The target was a DUF2188 domain-containing protein from Methylocystaceae.

Target sequence: MATETIHIFQAWSAGKGNRLRAEAPIRFKSAAEAKGRAERGAEKFAGVVAISQVVDVDTGEVDENATVLFRAGRTPAEFGE

Starting nanobody, numbered sequentially along the chain: QVQLQESGGGLVQAGGSLRVSCAASGRTSSIKTTAWFRQAPGKEREFLAAMNVRGKTKYGDSVRGRFTISRDYAKNSVDLQLDGLRPEDTAVYYCAATELPLLWPRGGIYAYWGQGTQVTVSS

Here is the predicted structure of the unmutated complex.
Amino acid sequence: MATETIHIFQAWSAGKGNRLRAEAPIRFKSAAEAKGRAERGAEKFAGVVAISQVVDVDTGEVDENATVLFRAGRTPAEFGE
Amino acid sequence: QVQLQESGGGLVQAGGSLRVSCAASGRTSSIKTTAWFRQAPGKEREFLAAMNVRGKTKYGDSVRGRFTISRDYAKNSVDLQLDGLRPEDTAVYYCAATELPLLWPRGGIYAYWGQGTQVTVSS
């Protein structure tokens, strides 16, 4: 079994009716890069998150417990409040 | 960008089956994972299944063994076969997609969503 940790920046924009629209995610090689991107993006989007996620490299299956590296603004409930 | 369109919903008797399909258009080569969710009125959106480009799958616990995700190469769609349907399966069924190759069981990373297709199961 082989696992890898990936680091992701995810942003959301405001959509119609106060809904959030997810932007295309960006993957980084390090936690620091993902966190920095989210910090720089925090005022450009309705909400942002940087996460680290352990994945099975053979299947793409993810652990249920992502690590939130940075969170600001309006984000889906699965990333906290 | 990517557009998703669900089809195949409808009314079915308890114990019956339906197949719902997700067709993608636009920049479809950017899609790495397609997933199915459902939402009944007054309930939270529920993960059903996901499939990545390697053909690997993940299922939600409540539907394991009853629902099957597959790729239909003739229609170029990602389908969900719904077997053993019960009235509590009544919901709007949504197709979603992401550019990440993760079998992610929650909705937040899916940037593309269809409009949904209604599935109604009568007793």
């Amino acid at each position: 079994m082989a696992t890898e940790t990936i680091h992701i920046f995810q942003a959301w924009s405001a959509g119609k009716g106060n809904r959030l629209r997810a932007e295309a995610p960006i993957r980084f090689k390090s936690a620091a890069e993902a966190k920095g991107r989210a910090e720089r993006g925090a005022e450009k989007f309705a909400g942002v998150v940087a996460i680290s996620q352990v994945v099975d490299v053979d299947t793409g299956e993810v652990d249920e417990n992502a690590t939130v590296l940075f969170r600001a603004g309006r984000t889906p409930a699965e990333f906290g409040e | 960008q990517v557009q998703l369109q669900e089809s195949g919903g409808g009314l079915v008797q308890a114990g019956g089956s339906l197949r719902v399909s997700c067709a993608a258009s636009g920049r479809t080569s950017s899609i790495k994972t397609t997933a199915w969710f459902r939402q009944a009125p007054g309930k939270e959106r529920e993960f059903l299944a996901a499939m990545n480009v390697r053909g690997k799958t993940k299922y939600g616990d409540s539907v394991r063994g009853r629902f099957t995700i597959s790729r239909d190469y003739a229609k170029n769609s990602v389908d969900l076969q719904l077997d053993g349907l019960r009235p509590e399966d009544t919901a709007v069924y949504y197709c979603a997609a992401t550019e990440l190759p993760l079998l992610w069981p929650r909705g937040g990373i899916y940037a593309y969503w269809g409009q949904g297709t209604q599935v109604t199961v009568s007793s």

Every structure and binding effect described here was predicted by computation rather than measured.

The first design carried K58N in CDR2, where the binder's Lys58 had formed a salt bridge with target Glu61. Against the target, this variant was predicted to perform worse than the parent sequence, which was kept. No reliable pose emerged, but a short, neutral asparagine could not have preserved the ion pair.

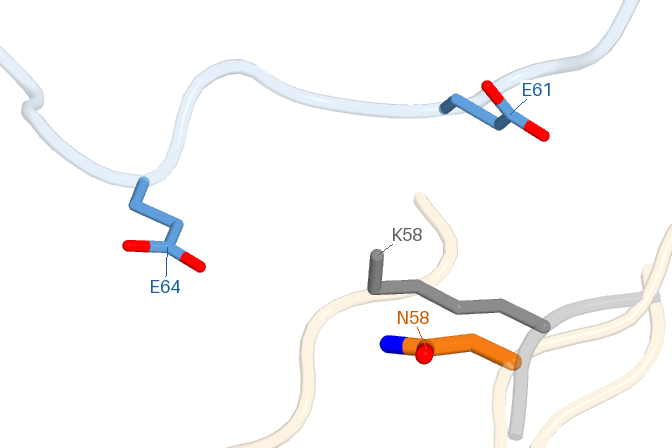
K58N near target Glu61 and Glu64, with the old side chain gray, the new one orange and target residues blue. Here and below, any dashes link polar atoms that lie close in one sampled model; some don't hold up in repeat predictions, and the text doesn't count them.

R106L+I109F altered CDR3, where Arg106 had rested against target Glu78 and Ile109 had grazed target Gln10 and Phe79. Once these were introduced, the predicted interaction persisted about unaltered, and neither was adopted. Leu106 still met Glu78, and Phe109 packed against target Ile51 and Phe79. The binder's Leu100, Leu102 and Trp104 each gave up some hydrophobic packing, however, which may have cancelled any gain.

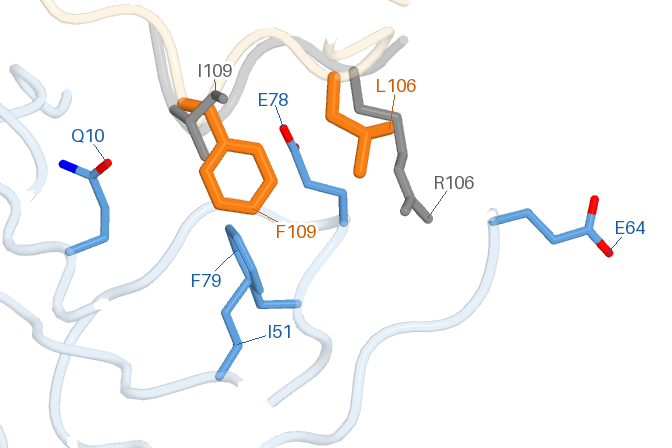
R106L+I109F with target Gln10, Ile51, Glu78 and Phe79.

In R54S+P105I, the binder lost Arg54, which had hydrogen-bonded to the backbone of target Asp58, and Pro105, which had brushed target Val62. The variant was predicted to be a worse binder than the parent sequence and was dropped. Without a dependable pose, I could not distinguish a lost hydrogen bond from a loosened CDR3.

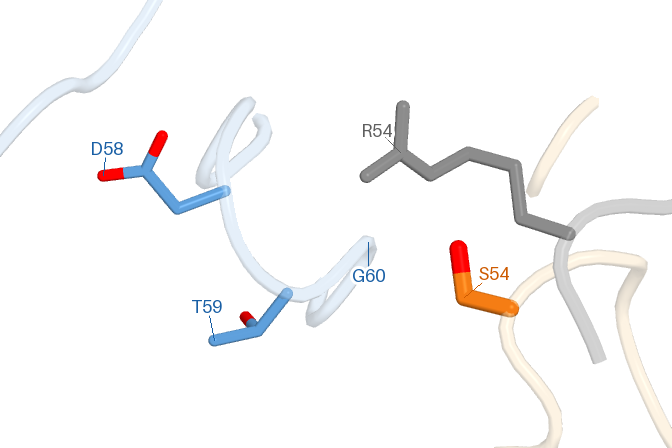
R54S beside target Asp58, Thr59 and Gly60.

R106Y+G108Y replaced the binder's Arg106, lying against target Glu78, and Gly108, whose backbone had hydrogen-bonded to target Trp12 and Glu78. The pair performed worse in the prediction and was discarded. The pose was uncertain, though the rings may have been too bulky for a turn that approached the target so closely.

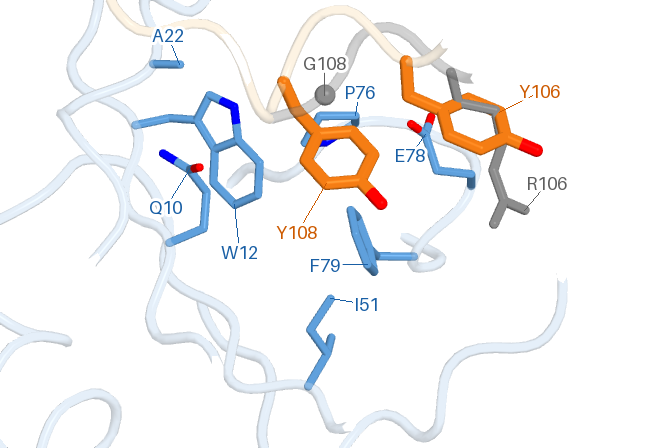
R106Y+G108Y with target Trp12, Pro76, Glu78 and Phe79.

I109M changed a binder residue that had only skimmed target Gln10 and Phe79. With it, the predicted interaction strengthened, and this design became the parent sequence. Met109 packed properly against both, probably because its unbranched, flexible chain reached further. The binder's Trp104 traded target Phe79 for Ile8, and its Arg54 gained a hydrogen bond to the backbone of target Val57.

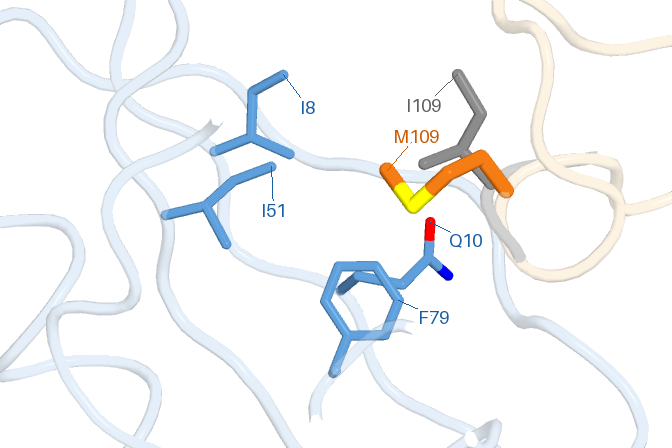
I109M among target Ile8, Gln10, Ile51 and Phe79.

Next came L100V+G107M. The binder's Leu100 had lain across target Ile8, Pro25 and Arg27, while Gly107 had hardly touched target Glu78. This variant was computed to be a worse binder, so the parent sequence stayed. Val100 retained only Pro25, and Met107 found no stable partner. Valine was plausibly too short, although it was not tested alone.

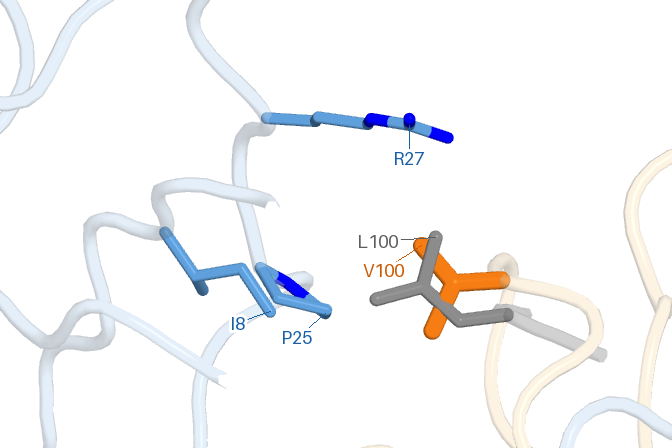
L100V facing target Ile8, Pro25 and Arg27.

W104N+A111W removed the binder's indole from target Ile8, Gln53 and Val62 and put one in place of Ala111, which had sat against target Ala22. Predicted performance fell far below that of the parent sequence, and the design was rejected. No credible pose was found; lost packing at 104, crowding at 111 or both could have been responsible.

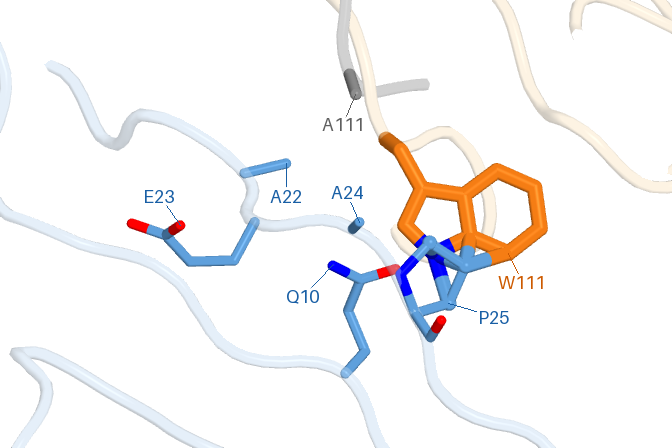
A111W near target Ala22, Ala24 and Pro25.

L102D+G107R changed the binder's Leu102, nestled among target Ile6, Val55, Gly60 and Val62, and Gly107, at the edge of target Glu78. The predicted interaction weakened sharply, and neither replacement was kept. The pose was unresolved, but I suspected Asp102, since stripping water from a carboxylate on a hydrophobic patch is costly.

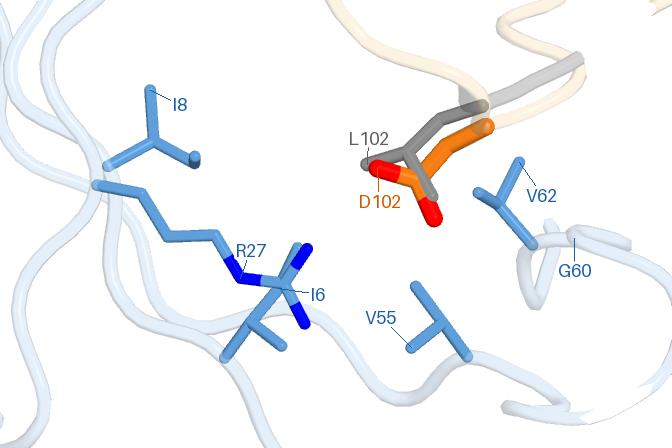
L102D with target Ile6, Val55, Gly60 and Val62.

In K56N+E99P, the binder's Lys56 had packed against target Thr59, and Glu99 had only glanced off target Ala24. The variant was predicted to be a better binder and became the parent sequence. Asn56 kept the Thr59 contact, while Pro99 settled against target Pro25. Proline may have stiffened CDR3 while removing a negative charge near an acidic target, though its contribution was not isolated.

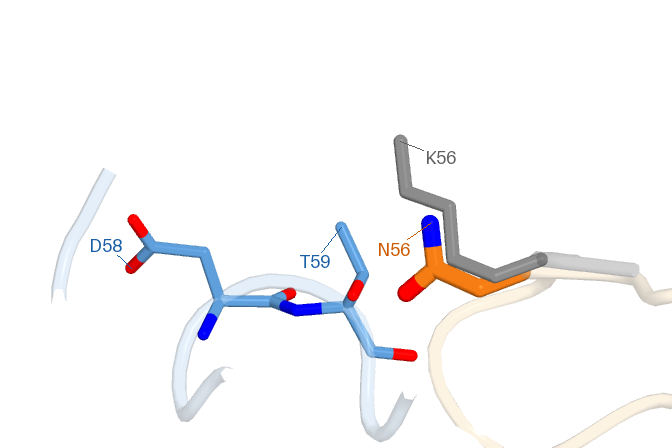
K56N beside target Asp58 and Thr59.

N56L+G108Y replaced the binder's Asn56, on target Thr59, and Gly108, whose backbone had bonded to target Trp12. This design was predicted to perform far worse and was set aside. Leu56 still touched Thr59, and Tyr108 packed against target Glu78 and Phe79, but the Trp12 bond vanished. The binder's Asn52 and Arg54 also lost their hydrogen bonds to the backbone of target Thr59 and Asp58, and its Met109 left Phe79. The new packing apparently came at the expense of existing anchors.

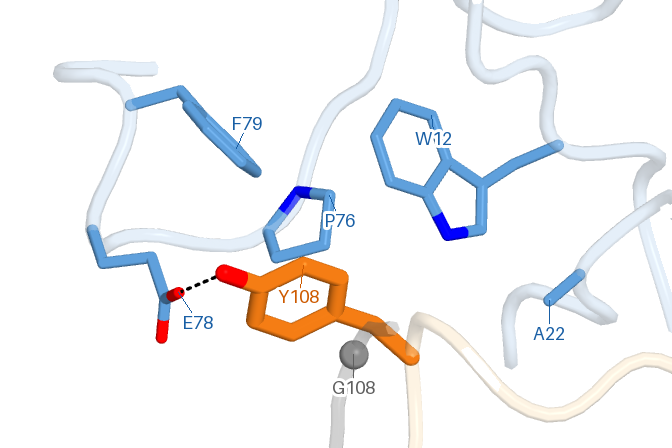
G108Y with target Trp12, Glu78 and Phe79.

L100W enlarged the binder side chain resting on target Ile8 and Pro25. Once it was introduced, the modelled interaction weakened, so leucine stayed. Trp100 reached target Ile6, Pro25 and Arg27 but not Ile8. Although the binder's Gly108 regained a hydrogen bond to target Glu78, its Pro99 came off Pro25 and its Leu102 off Ile6, suggesting that the indole displaced its neighbors.

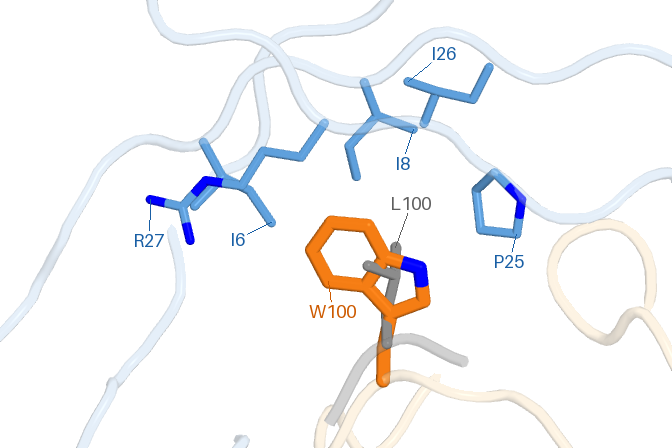
L100W among target Ile6, Ile8, Pro25 and Arg27.

G107A+G108D replaced adjacent binder glycines, the first barely meeting target Glu78 and the second bonded through its backbone to target Trp12. The variant was predicted to bind better and took over as the parent sequence. Ala107 made no lasting contact, while Asp108 kept the Trp12 bond and packed against target Pro76. The binder's Ala111 picked up target Ala24, though its Arg106 left Glu78. Like charges also approached each other, Asp108 near target Glu78 and framework Arg45 near target Arg19. The added packing, or a less flexible turn, may have outweighed those costs.

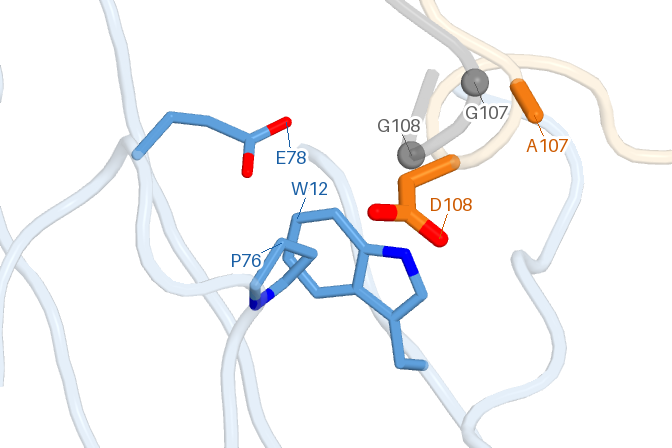
G107A+G108D near target Trp12, Pro76 and Glu78.

L100W was then tried in this background, where the binder's Leu100 still lay on target Ile8 and Pro25. Its predicted performance was far worse than that of the parent sequence, and it was rejected. Trp100 touched Pro25 and target Arg27 but again missed Ile8. As with valine, losing Ile8 accompanied the decline, pointing to a site that suited leucine's size and shape.

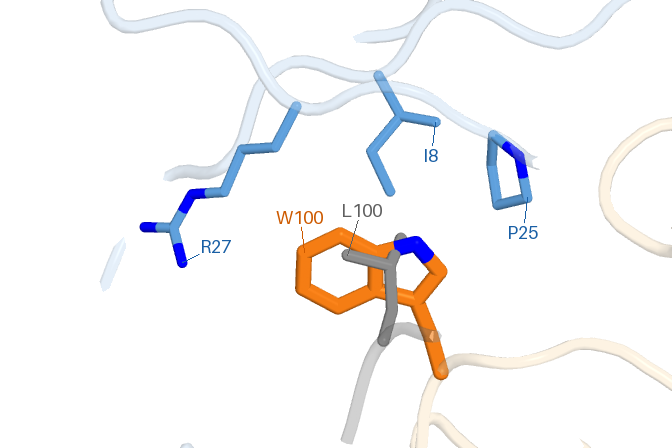
L100W with target Ile8, Pro25 and Arg27.

T98L+M109I changed the binder's Thr98, in marginal contact with target Pro25, and Met109, which had packed against target Phe79. The computed interaction weakened greatly, and the parent sequence stood. Leu98 and Ile109 both lay against Pro25, leaving Phe79 behind. This agreed with the earlier preference for methionine over isoleucine, although Leu98 may have contributed.

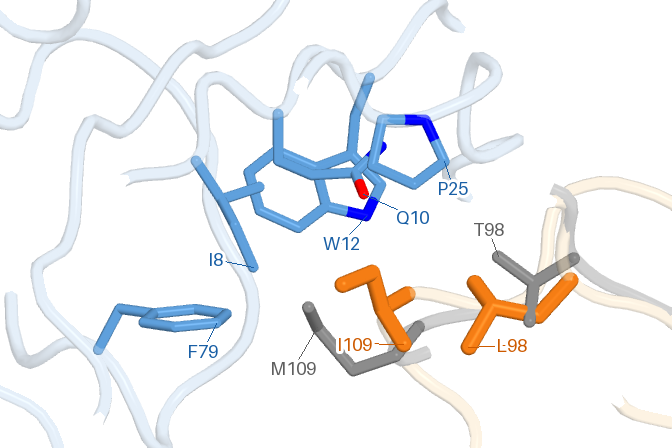
T98L+M109I with target Gln10, Pro25 and Phe79.

In P99F+D108F, the binder's Pro99 had covered target Ala24 and Pro25, and Asp108 had engaged target Trp12 and Pro76, close to Glu78. The variant was predicted to be a much worse binder and was not retained. Phe99 kept proline's partners, but Phe108 moved to target Val49 and Phe79 without the Trp12 bond. The pose shifted, taking the binder's Leu102 off target Val62 and its Met109 from Phe79 to target Ile51, as though the loop could not accommodate the added bulk.

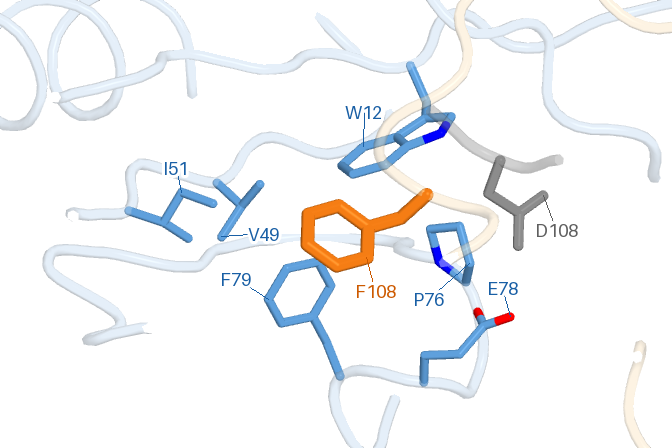
D108F with target Trp12, Val49, Pro76 and Phe79.

W104V shrank the binder residue spanning target Ile8, Gln53 and Val62. Against the target, it was predicted to perform far worse, and tryptophan remained. Val104 made no consistent contact, and the binder's Leu102 slipped off target Gly60. Valine probably lacked the reach this position needed.

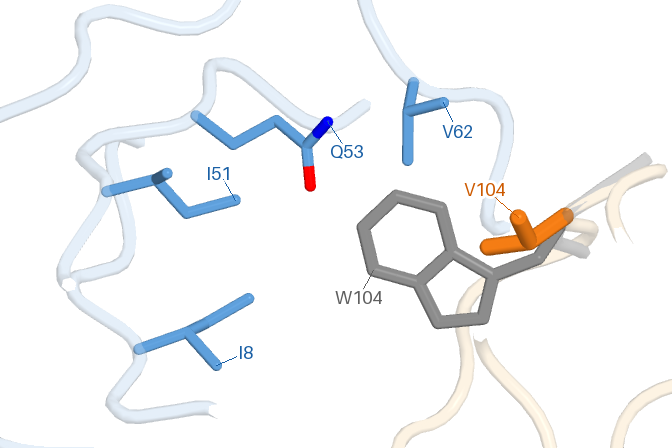
W104V facing target Ile8, Gln53 and Val62.

D108I+Y112V replaced the binder's Asp108, at target Trp12 and Pro76, and Tyr112, which had just brushed target Ala24. The predicted interaction weakened markedly, and the pair was dropped. Ile108 packed against target Trp12, Pro76 and Phe79 but lacked the backbone hydrogen bond, while neither Val112 nor the binder's Ala111 held Ala24. Hydrophobic packing at 108 again seemed a poor substitute for that bond, though Val112 could have shared the blame.

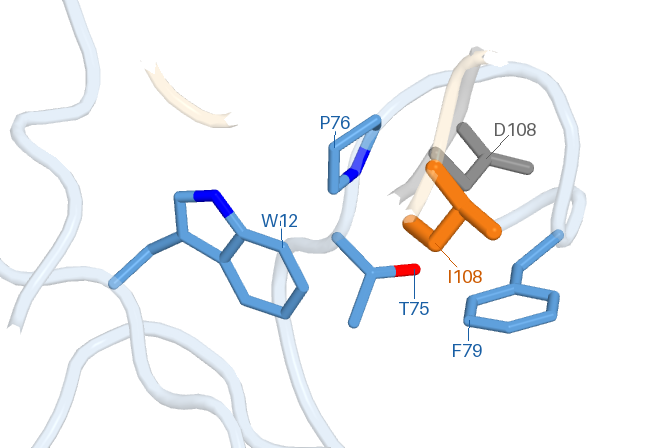
D108I near target Trp12, Pro76 and Phe79, with the old binder laid onto the new pose.

W104R+P105S changed the binder's Trp104, on target Ile8, Gln53 and Val62, and Pro105, lightly touching Val62. The variant was predicted to be a better binder than the parent sequence and was adopted. Arg104 hydrogen-bonded to Gln53, and Ser105 grazed target Glu64. The binder's Lys58 formed a salt bridge with Glu64 and its Arg106 returned to target Glu78, although its Leu102 lost target Gly60. Unlike valine or asparagine, arginine offered length and a charge complementary to this acidic target, but serine may also have helped by letting the loop adjust.

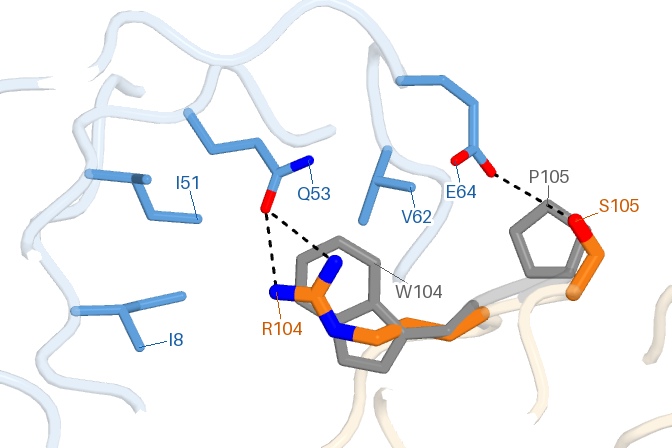
W104R+P105S with target Ile8, Gln53, Val62 and Glu64.

That design, carrying K56N+E99P+W104R+P105S+G107A+G108D+M109 from the I109M replacement, was the best overall. It was predicted to bind far better than the starting nanobody, with a confidently modelled interface.

Final sequence: QVQLQESGGGLVQAGGSLRVSCAASGRTSSIKTTAWFRQAPGKEREFLAAMNVRGNTKYGDSVRGRFTISRDYAKNSVDLQLDGLRPEDTAVYYCAATPLPLLRSRADMYAYWGQGTQVTVSS

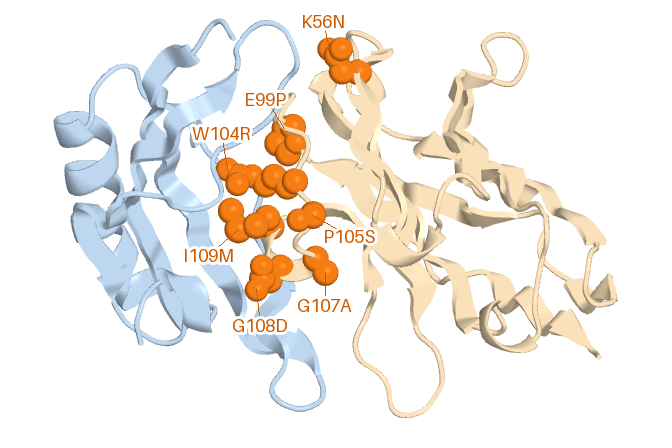
The final complex, with the target pale blue, the binder pale orange and side chains that differ from the start as orange spheres.

Overall, the predictions favored a CDR3 with well-fitted hydrophobic side chains: Leu100 on target Ile8 and Pro25, Leu102 on target Ile6, Val55 and Val62, and Met109 on target Phe79, supported by Pro99 on target Ala24 and Pro25. Binder position 104 appeared to need a side chain that reached target Gln53, either tryptophan or, alongside Ser105, arginine. At binder position 108, glycine or aspartate preserved the backbone hydrogen bond to target Trp12. Around this core, the binder's Asn52, Arg54 and Leu103 hydrogen-bonded to the target backbone from Asp58 to Gly60, while its Lys58 and Arg106 paired with target Glu64 and Glu78. The predictions argued most directly against tryptophan at binder position 100, valine at 104, isoleucine in place of Met109 and asparagine at 58. Less certainly, because these came only with other replacements, they disfavored valine at 100, a negative charge at 102 and bulky hydrophobic residues at 108.